# Mutating a minibinder against the endodeoxyribonuclease RusA

RusA is a bacterial endodeoxyribonuclease that cuts four-way DNA junctions. The site considered here lay mainly along a helical surface that mixes charged side chains with nonpolar ones.

Target sequence: MELPWPPSALRPNASSPGNWRPKQQAAKAYKVDCVIMCRAAGVPRLPDAHSLHLTVRFCPPDRRRRDLDNMLAAIKQGLDAVSEAVGIDDSNFGLTLLRGEPCKPAKVVVMIGEGD

Starting minibinder, 93 residues: SLDEQVDAKNAEVVALGDYFKREVAARNLSKKAARIAEETDIAYSAASRAYKFYRQLRAEGKSQEDPIVQDLRGLFYEHAPLFKRKLKEFLAQ

The predicted pose of the binder on its target:
Amino acid sequence: MELPWPPSALRPNASSPGNWRPKQQAAKAYKVDCVIMCRAAGVPRLPDAHSLHLTVRFCPPDRRRRDLDNMLAAIKQGLDAVSEAVGIDDSNFGLTLLRGEPCKPAKVVVMIGEGD
Amino acid sequence: SLDEQVDAKNAEVVALGDYFKREVAARNLSKKAARIAEETDIAYSAASRAYKFYRQLRAEGKSQEDPIVQDLRGLFYEHAPLFKRKLKEFLAQ
């Protein structure tokens, strides 16, 4: 499944004076988008699973240098949306983070696998 | 058809969305009005996203009976009226 590329306001070091939207508002809007994208992808409820493994591939809009930990932090609300969709607390997620090729539009590919 | 009904409702949502954006830009918002505007914008974005995916799946050949198409259509019909209701609340400020 895919999540939208996070807005720049959600980056951990976002301090741009030109950002008219508060970080909290951007986070709420991004989460709503991600909830809908989980529904569009048909992400199922997993009532019998205790844990989950997510492989997350970041496909940025360009070749600029980006740290994986910063990109992960920027999509926090998207992982919350996945947690709500499957019914598994995100404290029980295993994560694999991958760099993908740049693409247009930029995206975040999430692959859902069995937990431990 | 169901596509025509959804498309007609979305055209209304888009027109009201354009109006909403102009009104936000034209006003000095109180804290309350700003909070209502935020809620209005979230509902608008949710309706727009649900419609986009609905049309994408329809363009890919998924039927109106496809469970995901039905779910997205339902999400659109949930958020479009919510947006209109929040917009009315915002304009009353």

All structures and binding effects below were predicted by a model, and none is an experimental finding.

The starting binder met the target with two helices. On helix 2, D41 and R49 formed salt bridges with target R21 and D33, respectively, while E38, I42 and F53 rested against the target surface. On helix 3, I68, L72 and L75 gathered around target R39 and A40, and D71 paired with that arginine. Each step made one mutation in the best design so far and was judged against that design.

## Step 1: A46D

With A46D made in helix 2, recognition of the target was predicted to deteriorate sharply. The alanine had only grazed target V32 and I36, and the variant could not be placed reliably. Aspartate probably paid a high price for bringing a charge beside those nonpolar side chains. The alanine was kept.

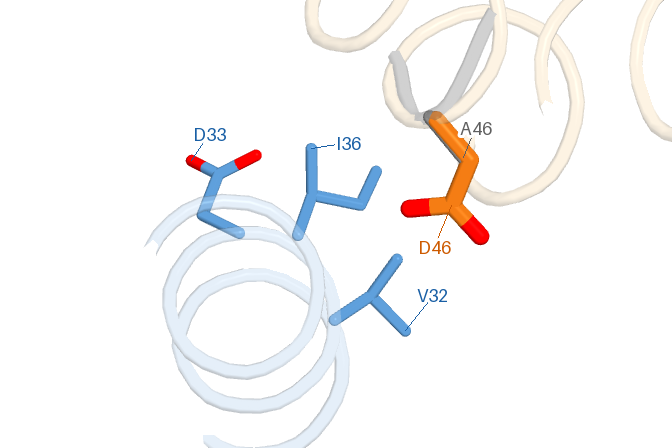
A46D laid onto the earlier pose near target V32, D33 and I36, with the old side chain gray, the new one orange and target residues blue. In every panel, a dashed line is a polar contact in that particular model; a bond that most other predictions lack is treated as absent in the text.

## Step 2: D41Y

The predicted outcome of D41Y, in helix 2, was no real change in binding. The salt bridge to target R21 disappeared, and tyrosine found no lasting partner. This suggested that the bridge contributed little, as is common for charge pairs exposed to water. The mutation was not carried forward.

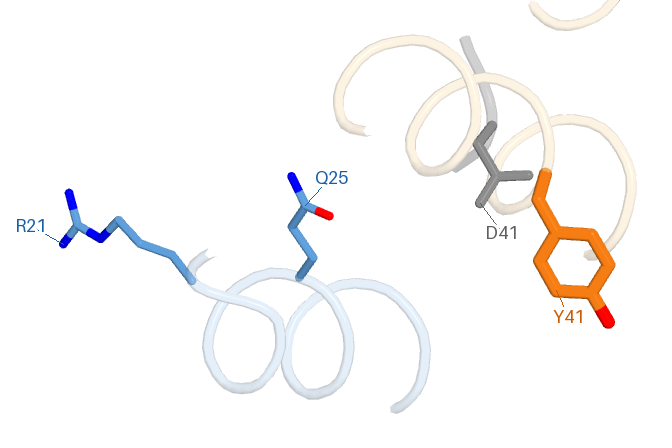
D41Y with target R21 and Q25.

## Step 3: I68V

The model marked I68V, in helix 3, as affinity-neutral. Isoleucine had touched target A40 and G42, whereas valine, one carbon smaller, reached only A40. The glycine contact therefore seemed dispensable. The starting design remained the best so far.

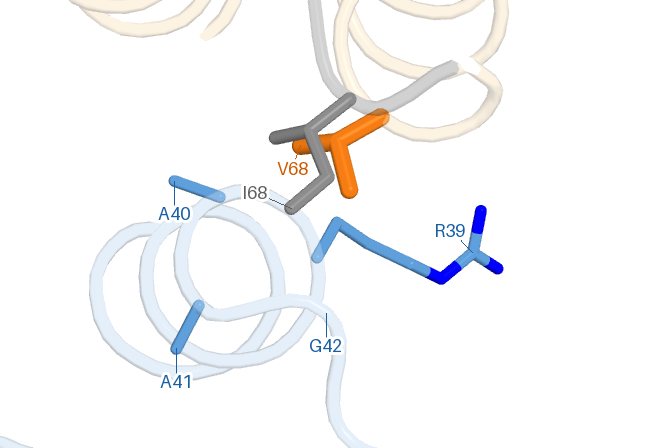
I68V beside target R39, A40, A41 and G42.

## Step 4: L75Y

As long as it included L75Y, the binder was expected to fall far short of the best design so far. This helix 3 leucine had leaned on target R39, whose side chain offers a nonpolar stem beneath its charge. Tyrosine gave no dependable binding arrangement, perhaps because its rigid ring needed too much room. Leucine stayed.

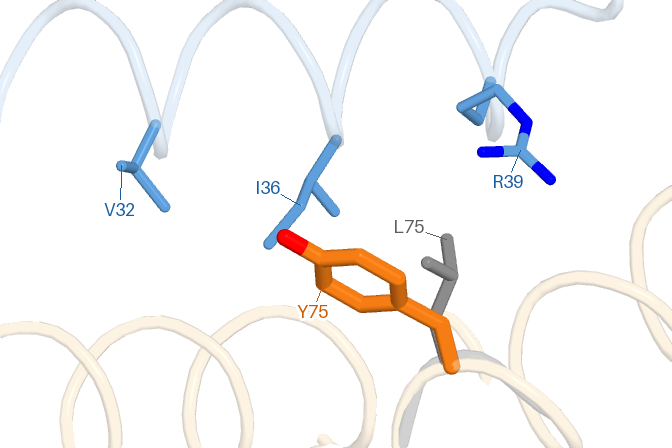
L75Y superimposed on the earlier pose, with target V32, I36 and R39.

## Step 5: D41E

Against the target, the D41E variant was predicted to perform on par with the best design so far. Glutamate preserved the negative charge but held neither target R21 nor any other partner. Two different replacements had now lost that bridge without evident cost, strengthening the case that it mattered little. D41 was retained.

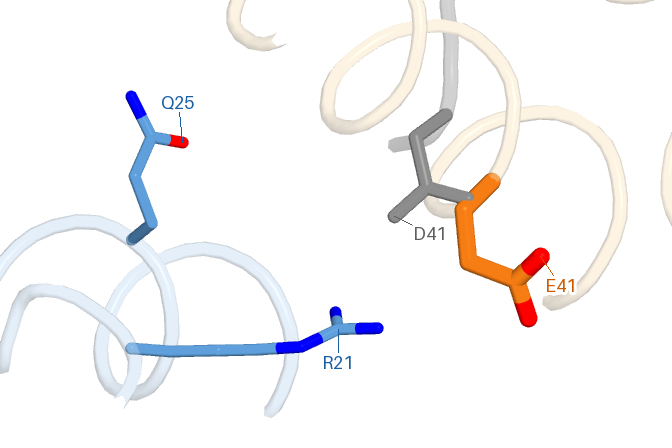
D41E near target R21 and Q25.

## Step 6: I68Y

Once I68Y was made, modelled recognition of the target deteriorated greatly. Where isoleucine had fitted against target A40 and G42, tyrosine left the binder's placement uncertain. Taken with the valine result, this suggested a space that accepted a small trim but not a large aromatic ring. The mutation was dropped.

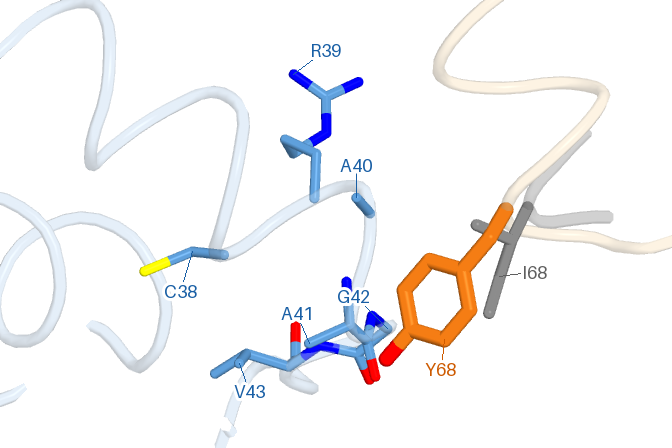
I68Y laid onto the earlier pose, alongside target C38 through V43.

## Step 7: R49N

The computed outcome of R49N was a large loss of binding. From helix 2, arginine had lain against target D33 and I36 and formed a salt bridge with the aspartate. No trustworthy complex emerged with asparagine, which is short and neutral and probably could replace neither the reach nor the charge. Arginine was kept.

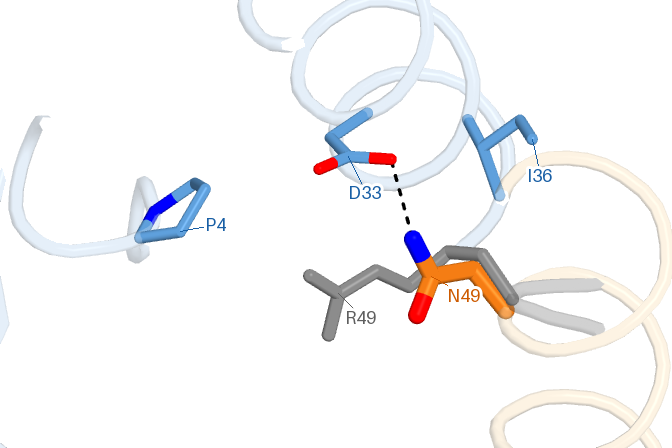
R49N with target P4, D33 and I36.

## Step 8: L72Y

The prediction classed L72Y, in helix 3, as strongly affinity-reducing. Leucine had sat against target A40, and the variant had no well-defined position on the target. Alanine lets a neighboring helix approach closely, so tyrosine may have forced the surfaces apart. It was not adopted.

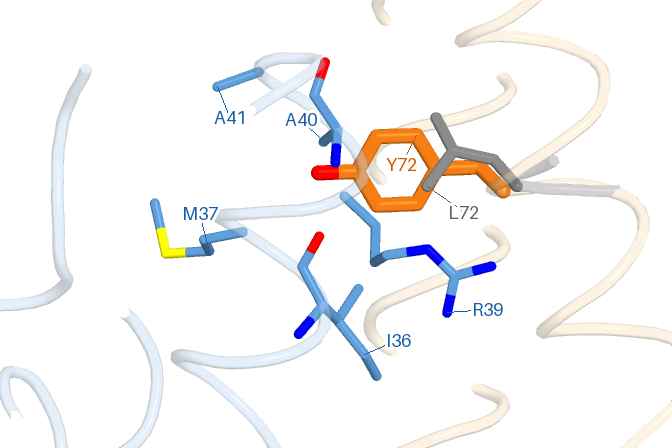
L72Y overlaid on the earlier pose, with target I36, M37, R39, A40 and A41.

## Step 9: L72V

With L72V included, the binder was expected to underperform the best design so far by a wide margin. The model could not settle on a complex, so the fate of the contact with target A40 was unclear. Valine may have been too short to fill a space that tyrosine overfilled. Leucine again stayed.

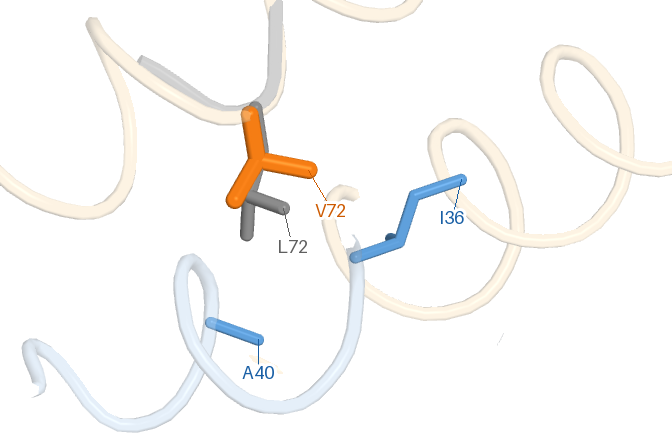
L72V laid onto the earlier pose, near target I36 and A40.

## Step 10: R49F

Against the target, the R49F variant was predicted to perform far worse than the best design so far. Phenylalanine offered nonpolar bulk that might suit target I36, but no charge for target D33, and its binding geometry was unresolved. Both replacements of R49 had removed the positive charge, pointing to the salt bridge as a likely need. R49 remained.

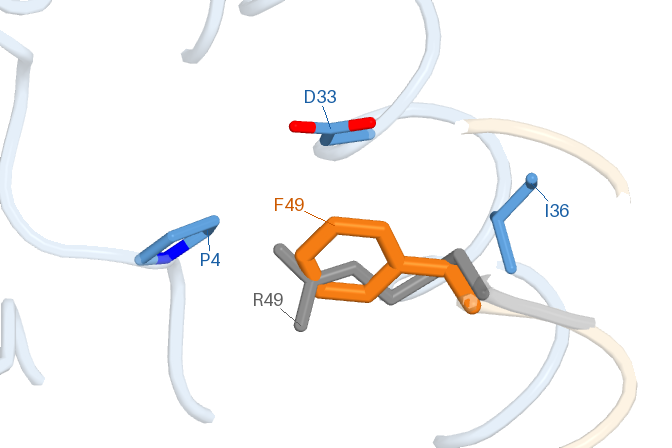
R49F beside target P4, D33 and I36.

## Step 11: F53G

When F53G was made in helix 2, predicted recognition of the target fell steeply. The ring had covered target M37 and A40, and without it the binder could not be positioned with confidence. Glycine removed that nonpolar surface and may also have loosened the helix. Phenylalanine was retained.

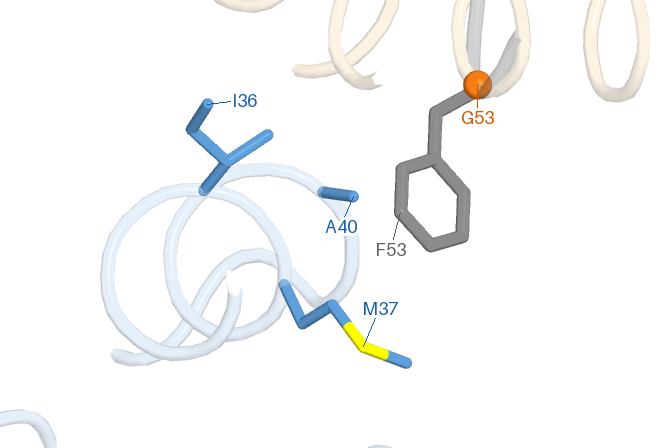
F53G superimposed on the earlier pose, with target I36, M37 and A40.

## Step 12: L72I

The predicted outcome of L72I was a loss of binding, though a milder one than with valine or tyrosine. No reliable complex showed whether the contact with target A40 survived. Isoleucine matches leucine in size but branches nearer the backbone, so shape apparently mattered as well as volume. The starting design still stood.

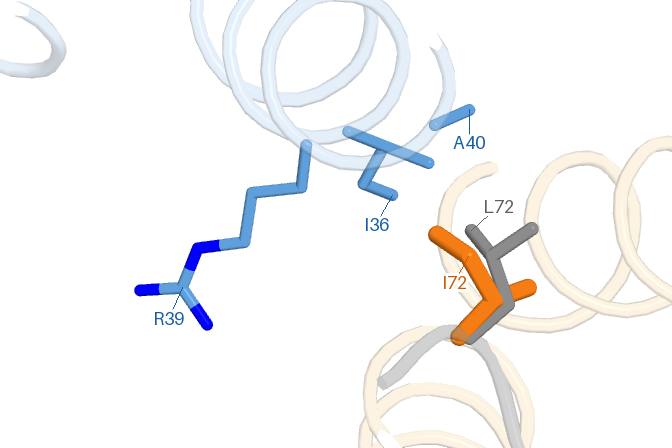
L72I with target I36, R39 and A40.

## Step 13: S45L

The model marked S45L, in helix 2, as affinity-enhancing. Serine had only brushed target D33, whereas leucine settled against target A29. The larger, nonpolar side chain plausibly covered surface that serine could not reach, and leucine also favors helices. This variant became the best design so far.

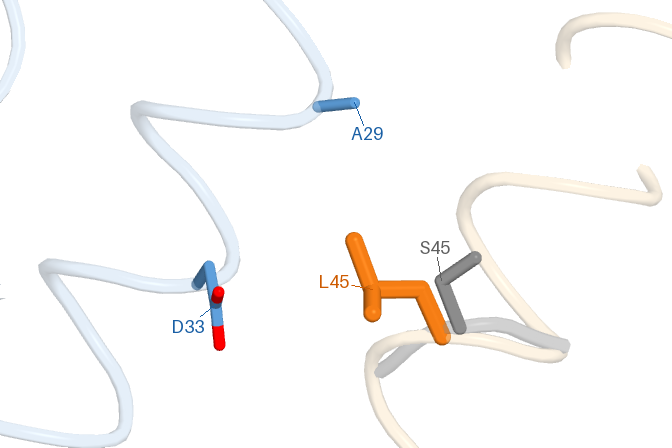
S45L near target A29 and D33.

## Step 14: K52R

As long as K52R accompanied S45L, the binder was expected to trail far behind the best design so far. This helix 2 lysine had made no persistent contact with the target, and the arginine variant could not be placed convincingly. The contacts did not explain the result. Lysine was kept.

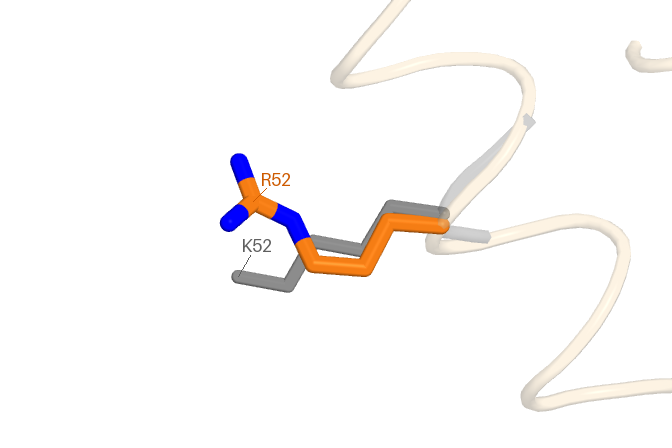
K52R, with no target residue close enough to be drawn.

## Step 15: D71N

Against the target, the D71N variant was predicted to perform far better than the best design so far. On helix 3, aspartate had formed a salt bridge with target R39. Asparagine instead nestled against target A40 and hydrogen-bonded to its backbone. An amide can donate a hydrogen bond to a backbone carbonyl, which a charged aspartate cannot, and this may explain the preference.

The binder also shifted on the target. Binder D41 gained a salt bridge with target K28, binder L45 reached the same lysine, and binder F53 met target P4. In exchange, binder E38, R49 and F53 lost their packing against target Q25, I36 and A40, respectively. Some of the predicted gain may have come from this wider rearrangement. D71N was carried forward with S45L.

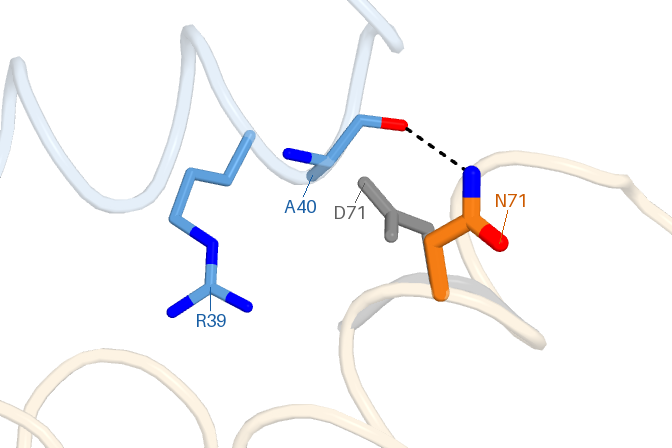
D71N with target R39 and A40, the old binder laid onto the new pose.

## Step 16: E60Q

With E60Q made in helix 2, recognition of the target was predicted to continue essentially unaltered. Glutamate and glutamine both merely skimmed P105 in a target loop, so the charge probably had little to act on. The mutation was not kept.

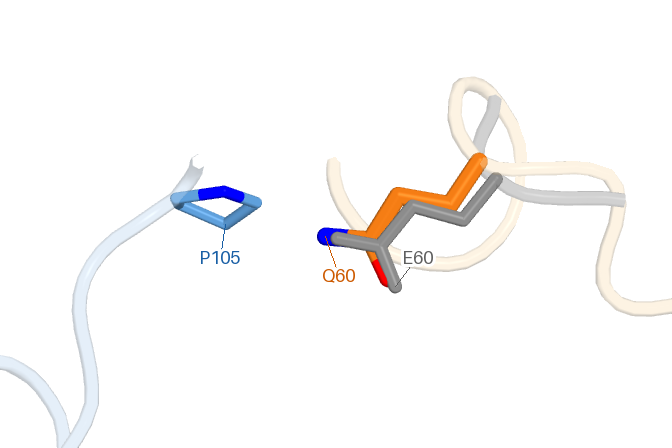
E60Q beside target P105.

## The resulting design

The best design overall carried S45L and D71N. Its predicted binding was far better than that of the start, and its interface was modelled with confidence.

Final sequence: SLDEQVDAKNAEVVALGDYFKREVAARNLSKKAARIAEETDIAYLAASRAYKFYRQLRAEGKSQEDPIVQNLRGLFYEHAPLFKRKLKEFLAQ

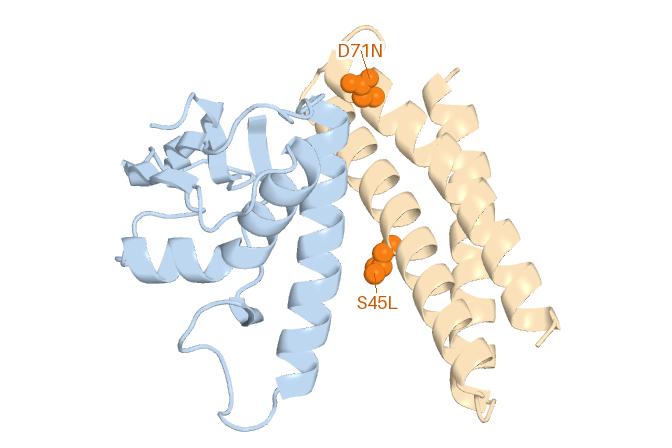
The whole final complex, with the target pale blue, the binder pale orange and the side chains that differ from the start as orange spheres.

## What RusA wants from a binder

The predictions favored a closely fitted nonpolar center. On binder helix 2, this meant leucine at 45 against target K28 and V32, and phenylalanine at 53 against target P4, D33, I36 and M37, with binder A50 also meeting I36. On helix 3, it meant isoleucine or valine at 68 and leucines at 72 and 75, all around target A40. Position 71 did best with a neutral amide able to hydrogen-bond to that alanine's backbone.

Complementary charges bordered this center. Arginine at binder 49, paired with target D33, had the strongest support. In the final model, binder E38 and D41 also paired with target K28, and binder E78 with target R39, although no step tested those pairings.

The predictions argued against aspartate at binder 46, tyrosine at 68, 72 or 75, valine or isoleucine at 72, glycine at 53, arginine at 52, and removal of the positive charge at 49. They tolerated glutamine at 60, as well as both replacements at 41, which were tried only before the binder shifted.